# Mutating a minibinder against an NlpC/P60 domain-containing protein

The target is an NlpC/P60 domain-containing protein from the FCB group.

Target sequence: MIPTCQGRTHLPDVRLFYILLAGLWLSGCGMKPAPRYTPGSQTQTSTARARMMAVMESYIGVPYVYGGAGRRGIDCSGLVMVVFQQAAGVRLPHRAARLREMGTGVARRKLRFGDLVFFNTSSRESGLHTGIYIGDSRFVHAGVSSGVTISNLDENYFKTRYIGARRLLKR

Starting binder: QKEAKELLEEAGAYNDEGFYYFNKGNGDKAIKEFDKAIELIKKGLELMNLEERKKVLPFLKPAVEQIIKAVEAARQ

Backbone model:
Amino acid sequence: MIPTCQGRTHLPDVRLFYILLAGLWLSGCGMKPAPRYTPGSQTQTSTARARMMAVMESYIGVPYVYGGAGRRGIDCSGLVMVVFQQAAGVRLPHRAARLREMGTGVARRKLRFGDLVFFNTSSRESGLHTGIYIGDSRFVHAGVSSGVTISNLDENYFKTRYIGARRLLKR
Amino acid sequence: QKEAKELLEEAGAYNDEGFYYFNKGNGDKAIKEFDKAIELIKKGLELMNLEERKKVLPFLKPAVEQIIKAVEAARQ
């Protein structure tokens, strides 16, 4: 018989959901370290593109944490901030809405490596998601269910929410 | 079907909205957004098989833990 606890029915669903996640976690799912990307060979070290790709690859698999900007957790604008700082020495704000106003606007057809792409992910004014375009309709971003990953602009979710791009790097 | 992935991506938007209101001191709106995020995570997971759940749970756990802490703080 499942016990009924009156105190638990007065709590928000977040606590019950956490208990269920802990149960799923304990059912034999082992913790695995994030895969470490190791480049096969030295690429041209004099190009900002190569440095940016290397930094982005080093963050693949880092989990999503709101307000995060580090290896233990990172959000979408935090990823943009750390990549540009580490690869290009460019200081950027840790806010997607501010990033949306920087640089020059770029038409979808003219996207180049390093352009920031933006998505409206909520009907609310603060629902803005961002990532870094890497070519072939692909972009790197931090997602809540995937961590830092590569996704495609042609996926239905991103395609229908795409609102524009900004170019911050000259070239 | 891509419905589960889309629900989890949408949950991320509600997660961020919740923290937006939480940081502005609007606990009531923060909790409403967080409840929606959790609802969508639950629905997304229900549509996934075991192998799919194993891929996403390590990423979802830190996000849900952060939500729980924020909801508890907002109720103070």

All structures and binding changes here are computational predictions, not experimental observations.

## 1. D16P and V64A

Binder D16, in helix 1, hydrogen-bonds to target Y64 and rests against Y66. Binder V64, in helix 3, contacts target F17, Y18 and L21.

The mutant ranks far worse than the starting design, and its placement on the target is unreliable. Proline cannot make aspartate's hydrogen bond and tends to disrupt helices, while alanine offers less hydrophobic surface than valine. Either could be responsible.

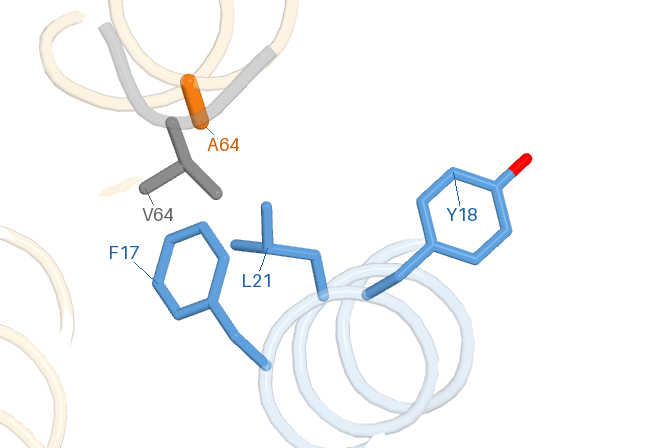
V64A beside target F17, Y18 and L21, with the old side chain gray, the new one orange and target residues blue. Only one of the repeated predictions is pictured each time, with dashes for its possible hydrogen bonds; only those that persist from model to model count as bonds in the text.

## 2. E9Y

Binder E9, in helix 1, lies against target Y157 and shares a backbone hydrogen bond with it.

Predicted binding is improved, making this the running best. Y9 keeps both interactions, reaches target F158 and hydrogen-bonds to E155. Binder Y20 also picks up target E125. Tyrosine probably fits because its ring meets aromatic neighbors and its hydroxyl can donate to an acid that glutamate would repel.

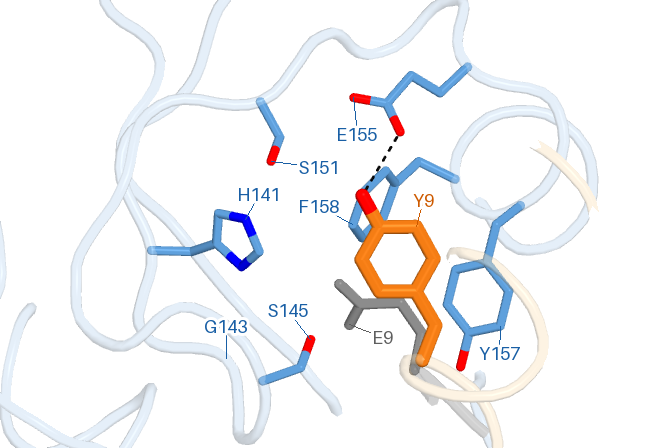
E9Y with target E155, Y157 and F158.

## 3. E6K and F19Y

Both positions are in helix 1, where E6 contacts target Y157 and F19 contacts target Y66.

This pair scores below the running best. Y19 still meets Y66, but K6 only grazes Y157 and R161, and the binder moves. A lysine near target R161 may be electrostatically unfavorable, though the added hydroxyl at position 19 could also matter.

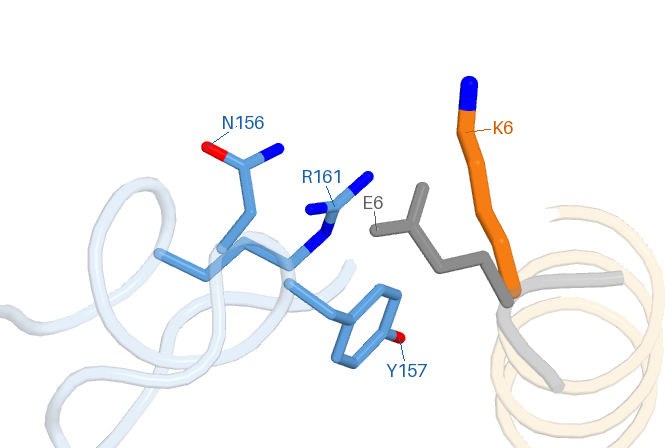
E6K with target N156, Y157 and R161.

## 4. Y20W and R75Q

Y20, in helix 1, sits against target E125 and S126. R75, at the end of helix 3, just brushes target H10.

Predicted binding is essentially unchanged, so neither mutation is kept. The binder repositions, with W20 retaining only E125 and Q75 skimming target T9, H10 and L11. The bigger ring apparently finds nothing extra to grip.

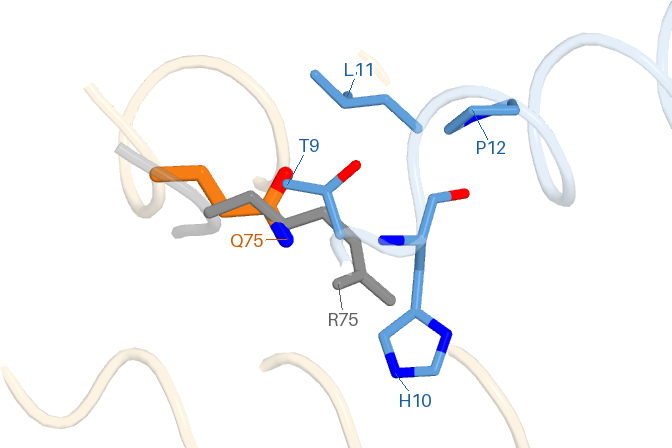
R75Q near target T9, H10, L11 and P12.

## 5. I31L

I31, in helix 2, has no persistent contact with the target.

The mutant ranks about level with the running best. L31 makes no lasting contact either, as expected for a conservative swap outside the interface.

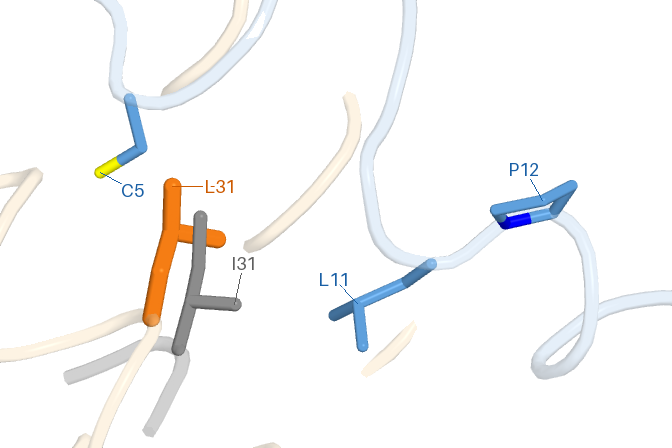
I31L with target C5, L11 and P12.

## 6. K61F

K61, in helix 3, lies against target W25.

There is no real change in predicted binding. F61 spreads across target L21, A22 and W25, a natural setting for a hydrophobic ring, but binder Y20 loses target E125 and S126. The gain and loss may cancel.

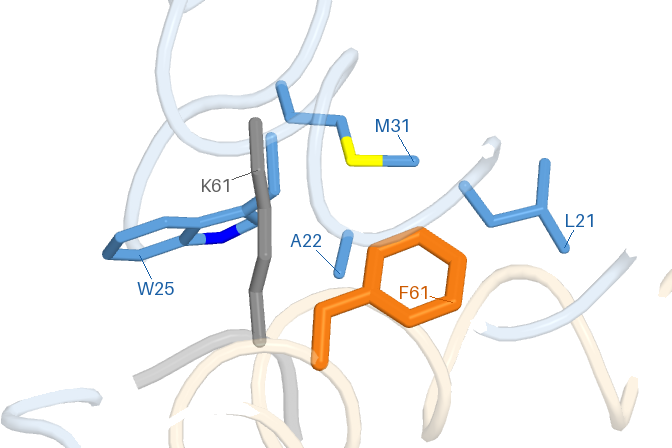
K61F with target L21, A22 and W25.

## 7. L50W

L50, in helix 3, only skims target S27 and G28.

The mutant scores on a par with the running best. W50 reaches target L26, while binder Y20 loses target E125. Added bulk at this edge seems to buy little.

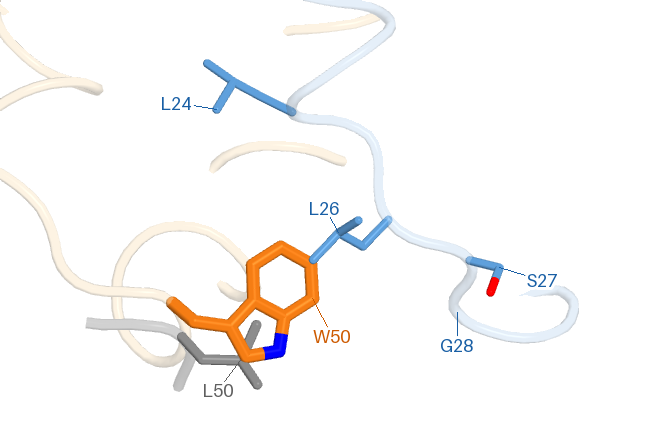
L50W near target L24, L26, S27 and G28.

## 8. N15L and F59Q

N15, in helix 1, contacts target V144. F59, in helix 3, covers target P33, G61, P63 and S145 through G147.

The double mutant is predicted to bind more weakly. In a changed orientation, L15 meets target Y66 instead of V144. Q59 hydrogen-bonds to the backbone of target G61 and G147 and still touches P63 and S146. Those bonds may not repay the loss of a broad ring over a glycine- and proline-lined surface, but N15L could share the blame.

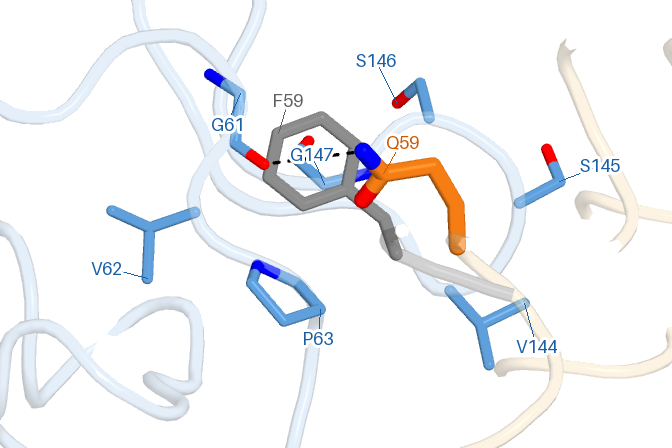
F59Q with target G61, P63, S145, S146 and G147.

## 9. Y9I

Binder Y9 contacts target Y157 and F158, with a hydrogen bond to E155 and a backbone one to Y157.

Predicted binding is reduced. I9 retains only the contact with Y157, and a new hydrogen bond from binder E10 to that residue does not compensate. Hydrophobicity alone seems insufficient, since isoleucine lacks tyrosine's reach and hydroxyl.

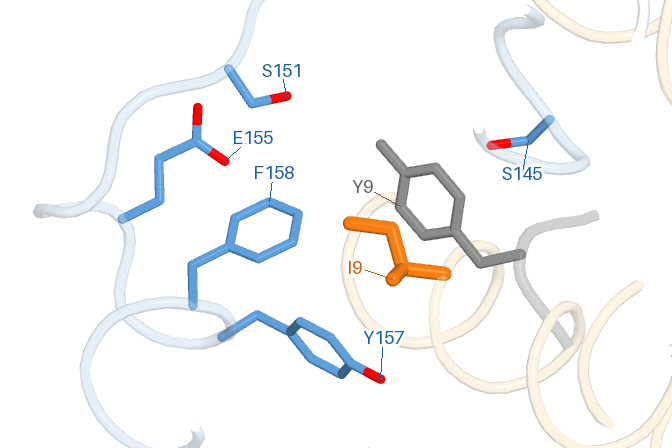
Y9I with target E155, Y157 and F158.

## 10. L45A

L45, in helix 2, touches target L24 in the running best.

The ranking hardly moves. A45 just grazes target L20, while binder E17 gains a salt bridge and Y21 a hydrogen bond, both with target R124. The leucine contact is either minor or offset by these gains.

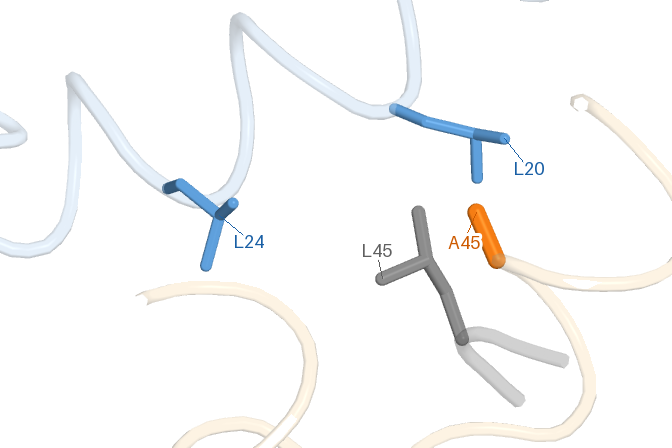
L45A with target L20 and L24.

## 11. Y21N

Y21, in helix 1, rests against target E125.

Predicted binding stays about the same. N21 has no stable partner, and binder Y20 also leaves E125, while binder E17 gains a salt bridge to target R124. Covering E125 looks dispensable.

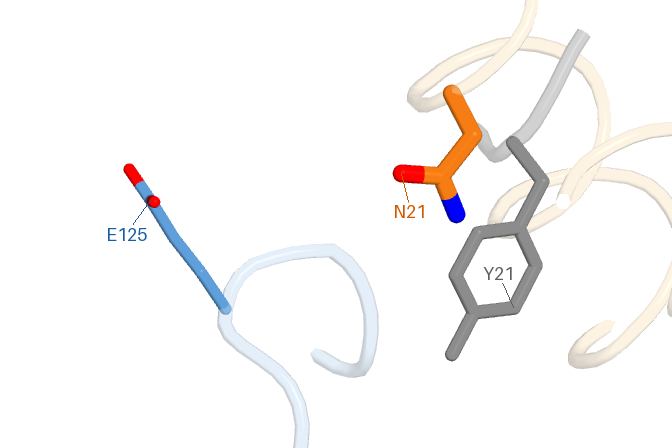
Y21N beside target E125.

## 12. I68E and A74I

In the running best, neither of these helix 3 residues contacts the target consistently.

The two designs rank about equally. The binder shifts and E68 contacts and hydrogen-bonds to target Y18, while I74 stays out of the interface. The new bond may be worth little because glutamate already interacts well with water.

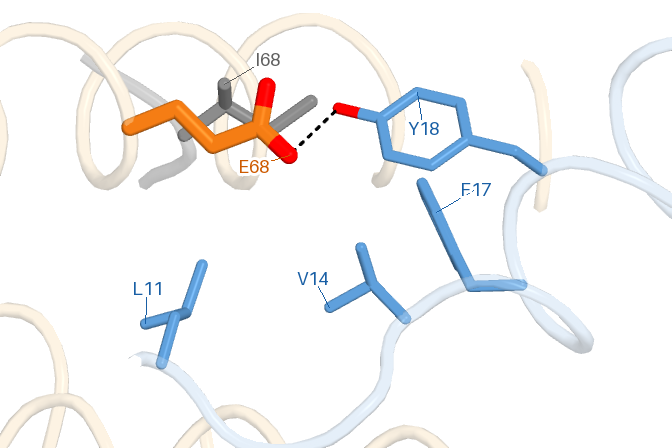
I68E with target L11, V14, F17 and Y18.

## 13. Y9F and P58S

Binder Y9 links its hydroxyl to target E155 and lies against Y157 and F158. P58, in helix 3, contacts target M31 and K32.

The mutant ranks lower than the running best, and sits differently on the target. F9 keeps Y157 and F158 and adds target H141, but cannot hydrogen-bond to E155. S58 has no lasting contact. The result fits a useful role for the hydroxyl, although P58S prevents a clean test.

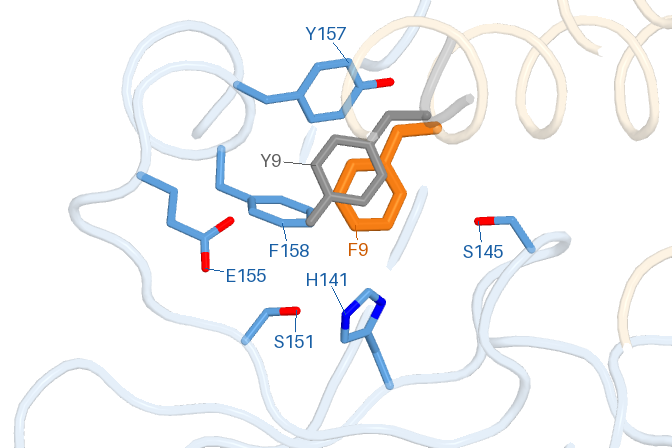
Y9F with target H141, E155, Y157 and F158.

## 14. N15F and I41M

Binder N15 touches target V144, while I41, in helix 2, has no regular partner in the running best.

This mutant scores above the running best and replaces it, carrying both mutations forward with E9Y. F15 lies against target Y64 and V144, and M41 brushes V144. As the binder resettles, its Q66 hydrogen-bonds to the backbone of target Y64 and contacts V65, while binder I38, L57 and L60 lose target F17, L24 and V144, respectively. A ring joining these nonpolar surfaces is a plausible source of the gain, but neither mutation is tested alone.

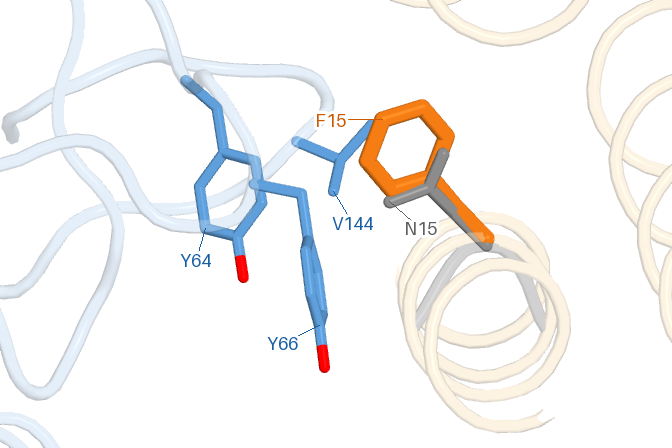
N15F with target Y64, Y66 and V144.

## 15. D16Y

Binder D16 hydrogen-bonds to target Y64 and nestles against both Y64 and Y66.

The mutant ranks far below the running best and is dropped. No trustworthy binding mode emerges, so its contacts cannot explain the result. Tyrosine probably crowds the site or fails to reproduce aspartate's hydrogen bond, a loss D16P would share.

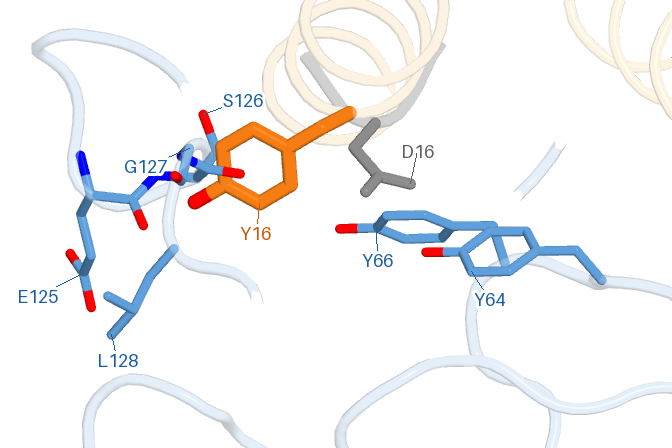
D16Y laid onto the earlier design's pose, with target Y64, Y66, S126 and G127.

## What the predictions favor

The best design is mutant 14, carrying E9Y, N15F and I41M. It ranks far better than the start and has a confidently modelled interface.

Final binder: QKEAKELLYEAGAYFDEGFYYFNKGNGDKAIKEFDKAIELMKKGLELMNLEERKKVLPFLKPAVEQIIKAVEAARQ

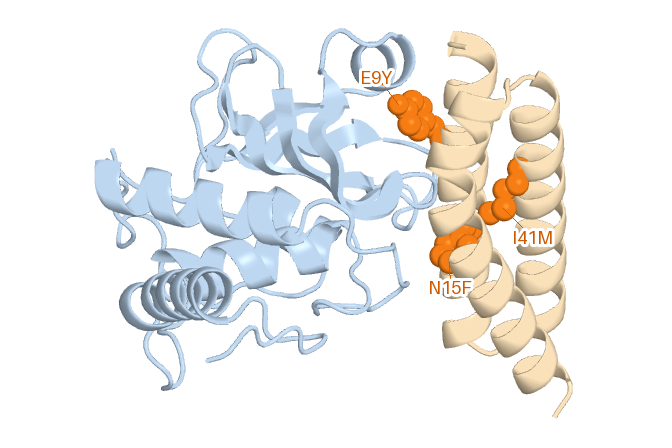
The final complex, with the target pale blue, the binder pale orange and side chains that differ from the start as orange spheres.

Helix 1 carries most of the predicted interface. The predictions favor tyrosine at binder position 9, with its ring against target Y157 and F158 and its hydroxyl at E155. At position 16 they favor keeping the compact aspartate beside target Y64 and Y66. Phenylalanine looks suitable at position 15, against target Y64 and V144, and at position 59, over the target's P63 and S145 to G147, though both inferences come from double mutants.

The final model also pairs complementary charges, untested by mutation: binder K5 with target E155, binder E10 with target R161, and binder E17 and E33 with target R124. Binder Q66 holds the backbone of target Y64 and Y66.

The predictions argue against tyrosine at position 16 and isoleucine at position 9, and more tentatively against proline at 16, lysine at 6 and glutamine at 59. Extra contacts with the target's hydrophobic stretch from F17 to L26 bring no predicted gain, and the final interface does without that stretch.